The target is a TetR-like C-terminal domain-containing protein from Streptomyces.

Target sequence: MFGNKAGLLSSLYEEAVRLFVARLAAIHPTDNPANDVIRLGLAYRDYAVANPYLYAVLFSDRTVRCRSESDRPREVVEAYRPLVDAVRRGQRAGQFSSASAPEVIALSVWGTAHGLVSLVLSGNEPSELAVADCYERTLRALVAGWREEGRVPAFVDVT

Starting minibinder: SSSLSSMTVDDLLDIPLEIYEAFKEGKIEEYVKKLIGNLSPDKKAEIERAAAEKQKKVEEIKKKYEDDEEEEEEEIQKEAASLLAAILQVMARQ

This is the structural model for those sequences.
């Protein structure tokens, strides 16, 4: 009985991961990797808004805790790989700074997308500004920031 | 059990065990009908078709793994999870 429940939740998590990964994998690489990062970020939002329950399963404490029941567990971080690959291609093309590992840049994009989407899905958007009106612009500003890494003015030393 | 639309995510995460048991008893179509009673006719029809197809696959799984209870359980769990994922996708559509 108890083992069946954990196995069922693990199976649901893995199915949710499979569908999510498949959606992002459909965003095929182009000759503009920086734009591919934006396209992946838009697909992320579009998936989460269209599939709020399955999106919640990906980050639910109950399902995440059960994922270790498998020898080869699928993980939500699998969706991260296309993003890392797009950033790496962008670094090779001179579209992103090479001073940071591509994993760091990709994580900043994912964290931003997740945070904005979570505000939408929880109904916690500021009343005067919808995430829909700034989501793409926010991602583009973030990408621009990573192109300019190392050119940002020094901040005040806080000791 | 009433409409899915009144359930939280935590409530929905308790359904997989009920779906699993309904598959084992050959009663998934009956169970789903009760679960989705408040959904639109088009959504109900879509989910009922998926449930019927999954029940057929579960009956094949029972025959295929008749002497391997552990593998049978794993395969039925996958079908239960797949059906629940499909229900969640249909529920989310406007």
């Amino acid at each position: 009985m108890f083992g069946n429940k954990a196995g069922l939740l693990s199976s649901l998590y893995e199915e949710a991961v499979r569908l999510f990964v498949a959606r992002l994998a459909a965003i095929h690489p182009t000759d503009n990797p920086a734009n591919d990062v934006i396209r992946l970020g838009l697909a992320y939002r579009d998936y989460a808004v269209a599939n709020p329950y399955l999106y919640a399963v990906l980050f639910s404490d109950r399902t995440v805790r059960c994922r270790s029941e498998s020898d080869r567990p699928r993980e939500v971080v699998e969706a991260y790989r296309p993003l890392v690959d797009a950033v790496r291609r962008g670094q090779r093309a001179g579209q992103f700074s090479s001073a940071s590992a591509p994993e760091v840049i990709a994580l900043s994009v994912w964290g931003t997308a997740h945070g904005l989407v979570s505000l939408v899905l929880s109904g916690n958007e500021p009343s005067e500004l919808a995430v829909a009106d700034c989501y793409e612009r926010t991602l583009r500003a973030l990408v621009a920031g990573w192109r300019e890494e190392g050119r940002v003015p020094a901040f005040v030393d806080v000791t | 059990s009433s409409s899915l639309s009144s359930m939280t995510v935590d409530d929905l995460l308790d359904i997989p065990l009920e779906i699993y048991e309904a598959f084992k008893e050959g009663k998934i179509e009956e169970y789903v009908k009760k679960l989705i009673g408040n959904l639109s006719p088009d959504k109900k029809a879509e989910i009922e078709r998926a449930a019927a197809e999954k029940q057929k696959k579960v009956e094949e799984i029972k025959k295929k793994y008749e002497d391997d209870e552990e593998e049978e359980e794993e395969e039925i769990q996958k079908e239960a999870a797949s059906l629940l994922a499909a229900i969640l996708q249909v529920m989310a559509r406007q």

All structures here are computed, and so is every verdict on whether a mutation strengthens binding, weakens it or leaves it alone; nothing is measured.

## D10H and Y20M

What happens when the binder's first helix takes on D10H and Y20M? Predicted binding stays about level, so the starting design remains the incumbent. D10 hydrogen-bonds to the target's R62 through a backbone contact, while histidine only grazes that arginine. Y20 brushes target N4 and L8, and methionine brushes L8 alone. Neither original side chain seems essential here.

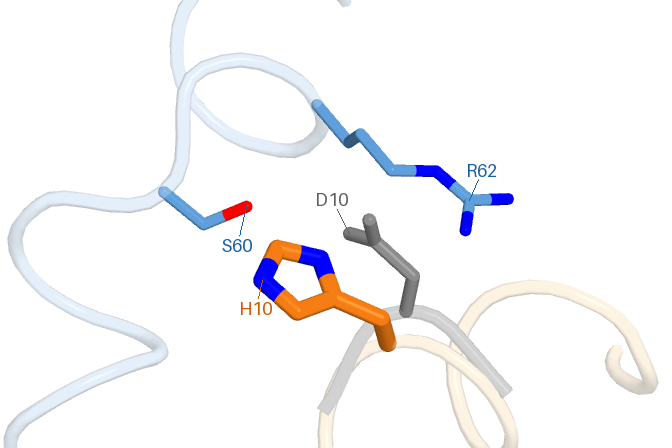
D10H near target S60 and R62, with the old side chain in gray, the new one in orange and target residues in blue. These views use one predicted model apiece and draw its polar contacts as dashes; the text goes by what most predictions agree on, which may be fewer bonds.

## L17E

How does L17E, in the same helix, fare? It is predicted to improve binding and becomes the incumbent. The leucine only skims target M1, N4 and L8, whereas glutamate rests against K5. An acid beside that lysine plausibly suits the site better than an underused hydrophobic group, even though binder D10 loses its hydrogen bond to R62.

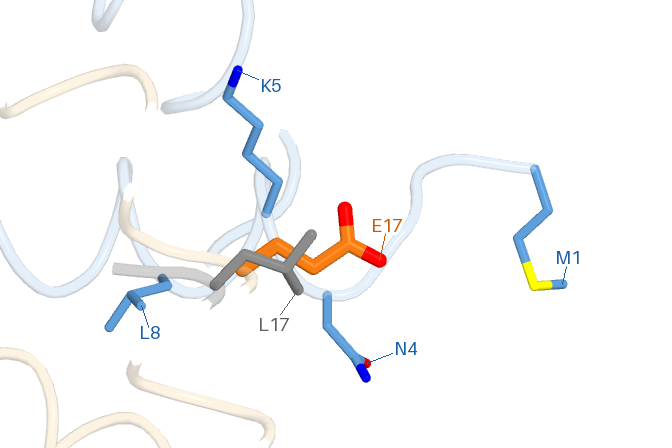
L17E with target M1, N4, K5 and L8.

## Q77H and Q89I

What about Q77H and Q89I, both in the binder's fourth helix? The pair is predicted to impair binding and is dropped. In the incumbent, Q77 lies against target G7 and Q89 against L54. The candidate cannot be placed reliably on the target, so there are no new contacts to read and no way to divide the blame.

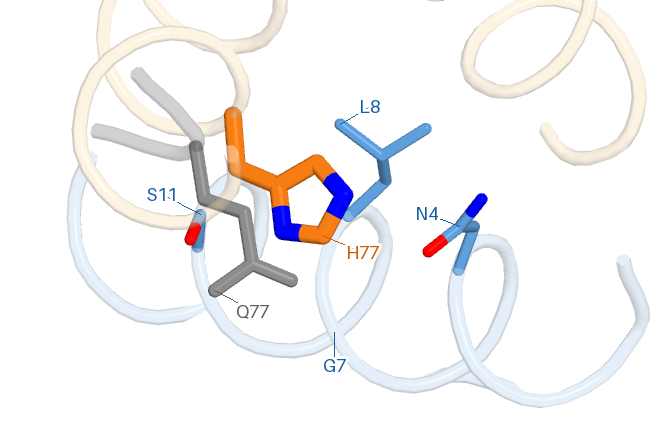
Q77H with target N4, G7, L8 and S11.

## D14Y

Is D14Y, in the first helix, a good trade? It is predicted to diminish binding, and the incumbent stays. The aspartate forms salt bridges with target K5 and R62, while the uncharged tyrosine makes only glancing contact with K5. The ring apparently offers too little to replace those charge pairs.

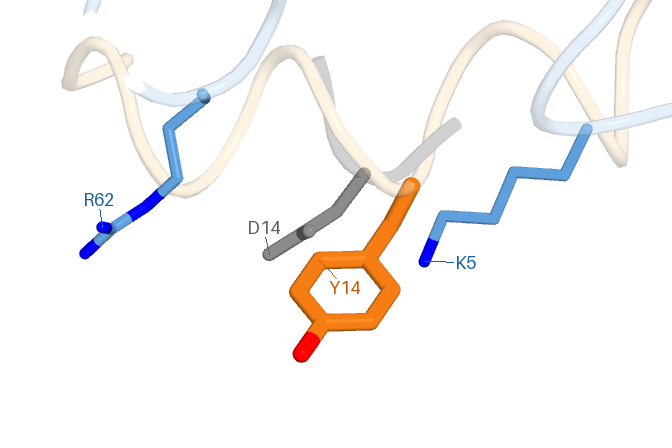
D14Y with target K5 and R62.

## V9N and E74P

How does the binder respond to V9N in the first helix and E74P in the fourth? This candidate is predicted to impair binding severely and is discarded. V9 lightly touches target A56, E74 has no stable partner, and the candidate has no dependable docked structure. Proline may disrupt the helix, or polar asparagine may fit poorly beside the alanine.

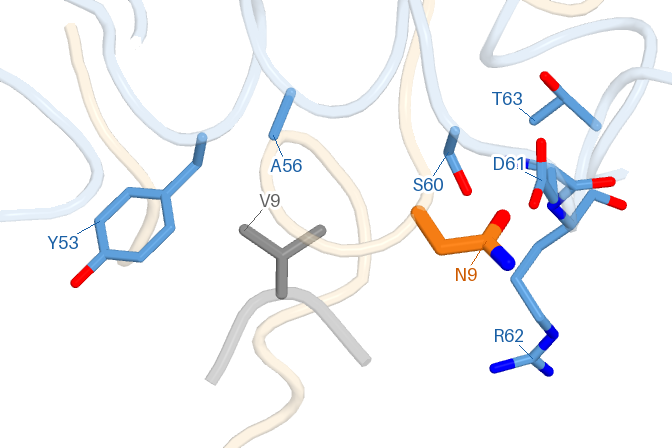
V9N, with the candidate overlaid on the earlier design's pose, near target Y53, A56, S60 and R62.

## M7Y and D14F

What do two aromatic mutations, M7Y and D14F, bring? Together they are predicted to diminish binding, so neither is kept. Binder position 7, in the loop before the first helix, just reaches target Y53 with either side chain. F14 gives up the salt bridges to K5 and R62 for a faint touch on K5. The echo of D14Y makes the lost charge the likelier cause.

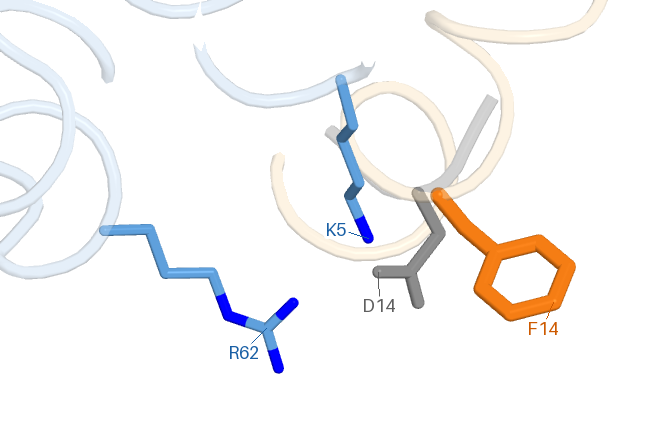
D14F with target K5 and R62.

## Q89S

Does shortening a fourth-helix side chain with Q89S matter? Yes, it is predicted to impair binding, and glutamine stays. Q89 leans on target L54, but serine hardly reaches L54 or N51. Both side chains are polar, which suggests that length counts here.

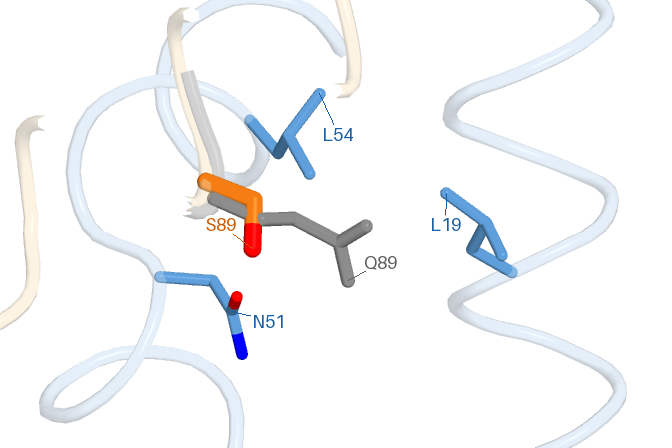
Q89S with target L19, N51 and L54.

## V9I and L13D

Where do V9I and L13D, both in the first helix, leave the design? Predicted binding is essentially unchanged, and the incumbent stands. Isoleucine expands valine's light touch on target A56 into packing against A56 and S60. D13 exchanges leucine's packing on target L9 and R62 for a salt bridge to R62 and a hydrogen bond to K5's backbone. Binder D14 meanwhile loses its bridge to K5, so gains and losses may cancel.

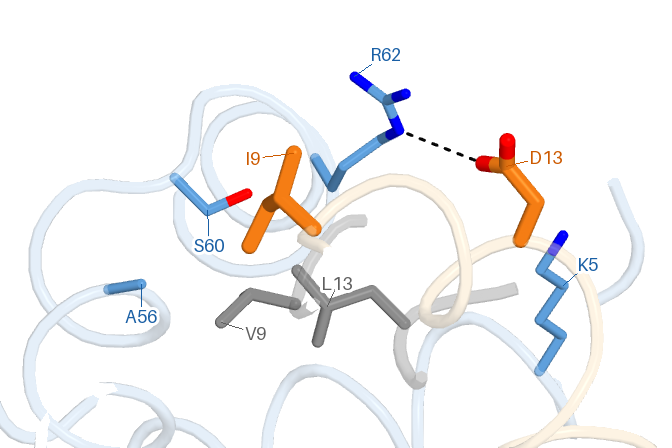
L13D and V9I, with the old binder overlaid on the new pose, near target K5, A56, S60 and R62.

## Q89D

And an acid in the fourth helix, Q89D? It is predicted to diminish binding sharply and is rejected. Glutamine's contact with target L54 gives way to a complex too uncertain to interpret. Aspartate is short, like serine, and its charge may be an added liability next to a leucine.

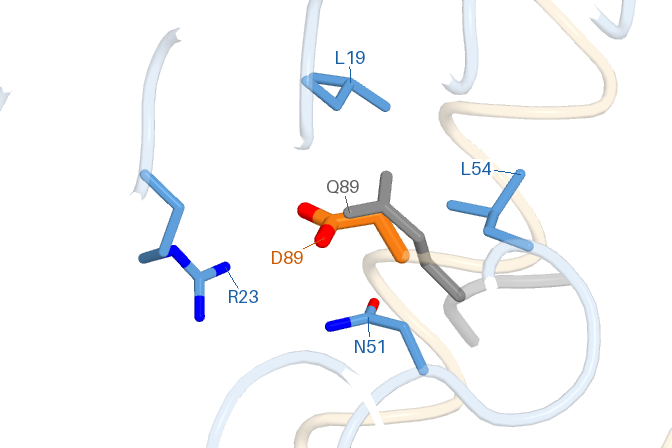
Q89D with target L19, R23, N51 and L54.

## E17K and E74K

What follows from two charge reversals, E17K and E74K? They are predicted to impair binding badly and go no further. Binder E17 sits against target K5, E74 has no lasting contact, and the candidate finds no convincing placement. Repulsion between K17 and K5 would fit the earlier L17E result, though E74K could also contribute.

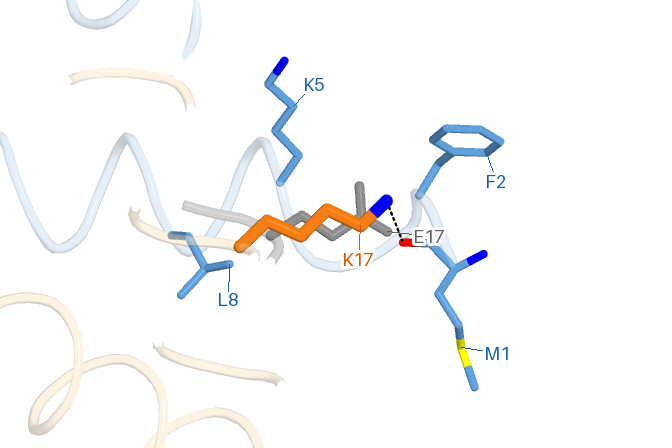
E17K with target M1, F2, K5 and L8.

## Q77N and S82K

How do Q77N and S82K play out in the fourth helix? The pair is predicted to boost binding greatly, making this candidate the incumbent. Binder position 77 shifts its packing from target G7 to the larger hydrophobic surface of L8. K82 lies against target E15, which serine scarcely reaches, and their opposite charges probably help. Either mutation, or both, could drive the gain.

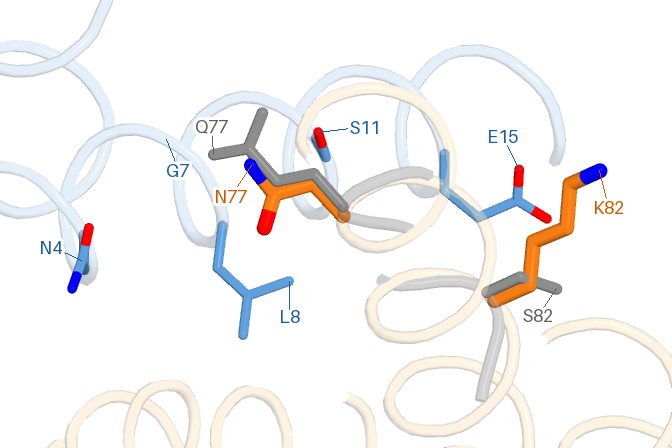
Q77N and S82K with target N4, G7, L8, S11 and E15.

## M7P and P16L

What if one proline arrives and another leaves, through M7P and P16L? This is predicted to improve binding, and both mutations carry forward. In the loop, P7 settles on target Y53, where M7 has no steady contact in the incumbent. L16 covers target L8 and L12 in place of proline's L8 and L9, and leucine generally suits a helix better.

The neighbors adjust too. Binder V9 picks up target V57 and R62, and D10 also meets R62, while binder L12 leaves Y53 and D14 loses both salt bridges. Those bridges appear dispensable in this arrangement.

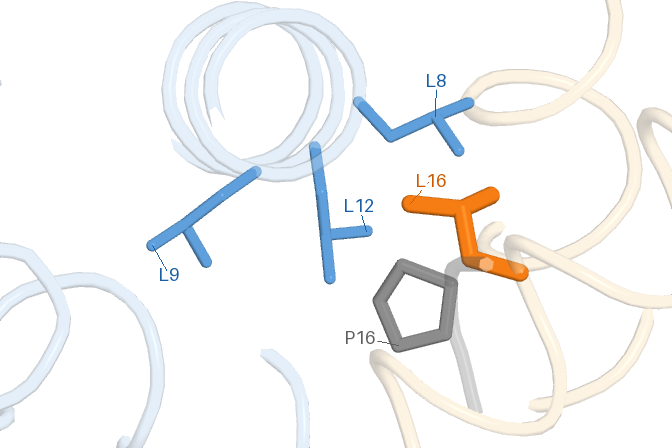
P16L with target L8, L9 and L12.

## L16K and E73Q

What comes of L16K in the first helix with E73Q in the fourth? The combination is predicted to diminish binding and is set aside. K16 keeps leucine's contacts with target L8 and L12 and adds hydrogen bonds to S11 and the L8 backbone. Q73 hydrogen-bonds to target N4, where glutamate simply packs. But binder D10, L13 and Y20 lose packing on target R62, K5 and L8, respectively. The new bonds may not repay those losses or the cost of putting a charge among leucines.

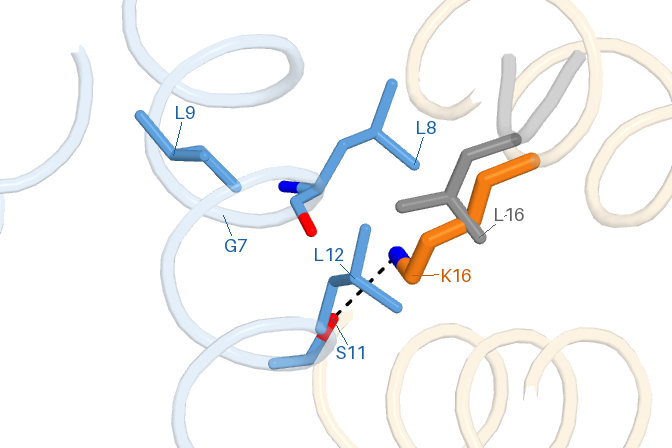
L16K with target L8, L9, S11 and L12.

## E73Y

What does E73Y do alone in the fourth helix? It is predicted to preserve binding, with no change of incumbent. Tyrosine retains glutamate's packing on target N4 and adds hydrogen bonds to its side chain and backbone. Binder D14 regains its bridge to K5, but N77 loses a hydrogen bond to N4 and D10 slips off R62. The contacts seem to be mostly redistributed.

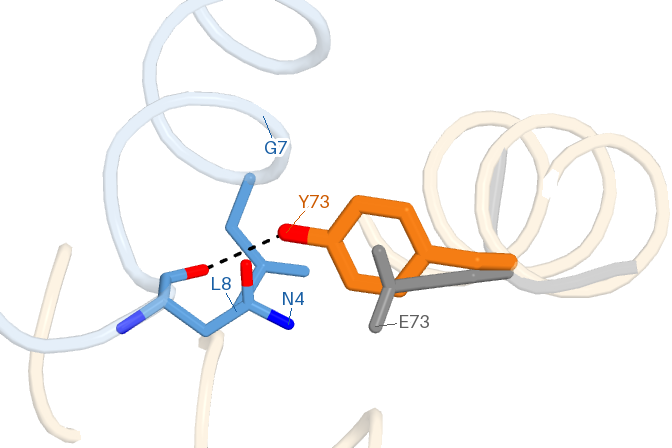
E73Y with target N4, G7 and L8.

## L16V and A81R

How about L16V in the first helix and A81R in the fourth? A large predicted drop in binding rules this candidate out. Both positions lose target L12: V16 now meets L8 and L9, and R81 meets L8 and S11, where alanine fits against S11 and L12. The binder shifts, bringing its T8 and L12 onto target Y53 while pulling P7 off Y53 and V9 off A56 and V57. Arginine may be too bulky for alanine's spot, though the shorter valine could share the blame.

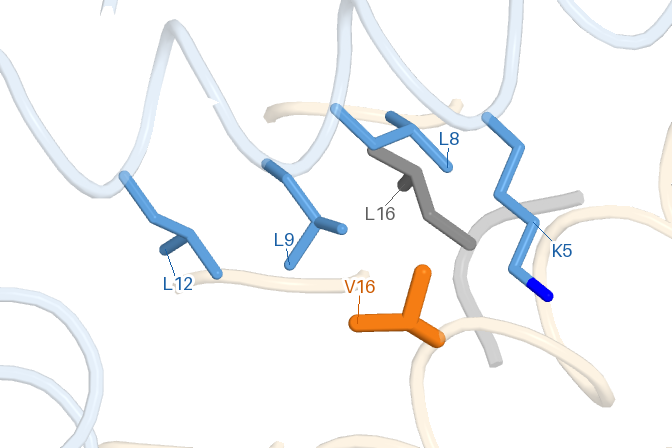
L16V, with the old binder overlaid on the new pose, near target K5, L8, L9 and L12.

## E73R and A92M

What is the effect of E73R and A92M, toward opposite ends of the fourth helix? They are predicted to boost binding, and the candidate takes over as incumbent. R73 rests on target N4 much as glutamate does. A92 only brushes target A50, whereas the longer methionine reaches P52 and Y53. Binder L12 also returns to Y53, while D10 loses packing on R62. Fuller hydrophobic cover around Y53 is a plausible explanation, although neither mutation is tested alone.

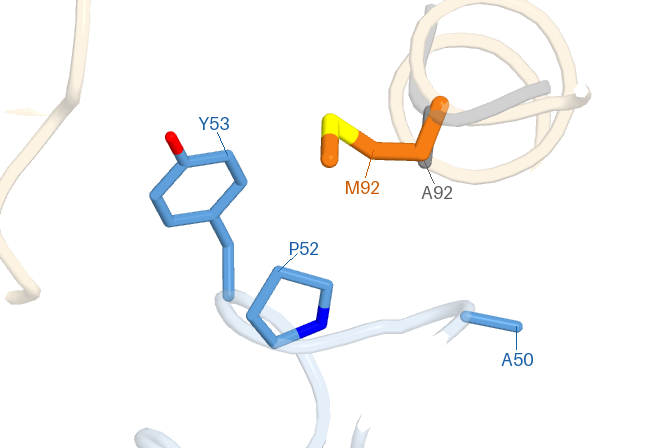
A92M with target A50, P52 and Y53.

## L13F and N77H

Do the rings of L13F and N77H make a difference? Predicted binding holds about steady, so neither is adopted. F13 keeps leucine's contact with target L9 but loses K5. H77 keeps asparagine's hydrogen bond to N4 and packing on L8, and adds packing on N4 and G7. Binder Y20 gains N4, while V9 loses V57 and R62. Histidine at 77 is thus tolerated here, which casts some suspicion on Q89I in the earlier pairing with Q77H.

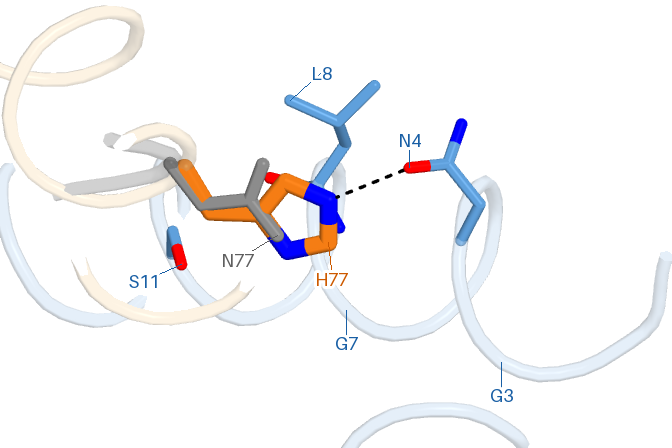
N77H with target N4, G7, L8 and S11.

## The design and its target

The best design carries M7P, P16L, L17E, E73R, Q77N, S82K and A92M. It is predicted to bind far better than the starting design, with a confidently modelled interface.

Its sequence: SSSLSSPTVDDLLDILEEIYEAFKEGKIEEYVKKLIGNLSPDKKAEIERAAAEKQKKVEEIKKKYEDDEEEEREEINKEAAKLLAAILQVMMRQ

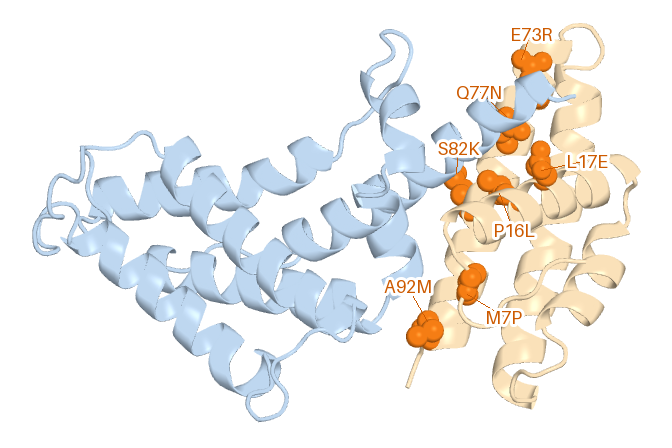
The whole final complex, with the target in pale blue, the binder in pale orange and side chains that differ from the start as orange spheres.

The predictions favor hydrophobic cover over two neighboring patches. Binder L13, L16, Y20, A81 and L84 meet the target's L8, L9 and L12, with leucine preferred at 16 and a small residue apparently safest at 81. Binder P7, L12, A85, L88, M91 and M92 gather around target P52, Y53 and L54, while V9 lies against A56 and V57.

Around these patches, the predictions favor complementary polar groups: binder E17 beside target K5, D10 paired with R62, K82 beside E15, and a hydrogen-bonding residue at 77 facing N4. Glutamine is the best residue tried at binder position 89, long enough to lie on L54 and bond to N51. Position 73 accepts varied side chains.

The calculations argue against serine or aspartate at 89 and against aromatics in place of D14 while it holds its salt bridges. With less certainty, since these come in pairs, they also disfavor lysine at 16 or 17, arginine at 81 and proline at 74. Extra hydrogen bonds alone do not reliably improve predicted binding, especially when packing is lost elsewhere.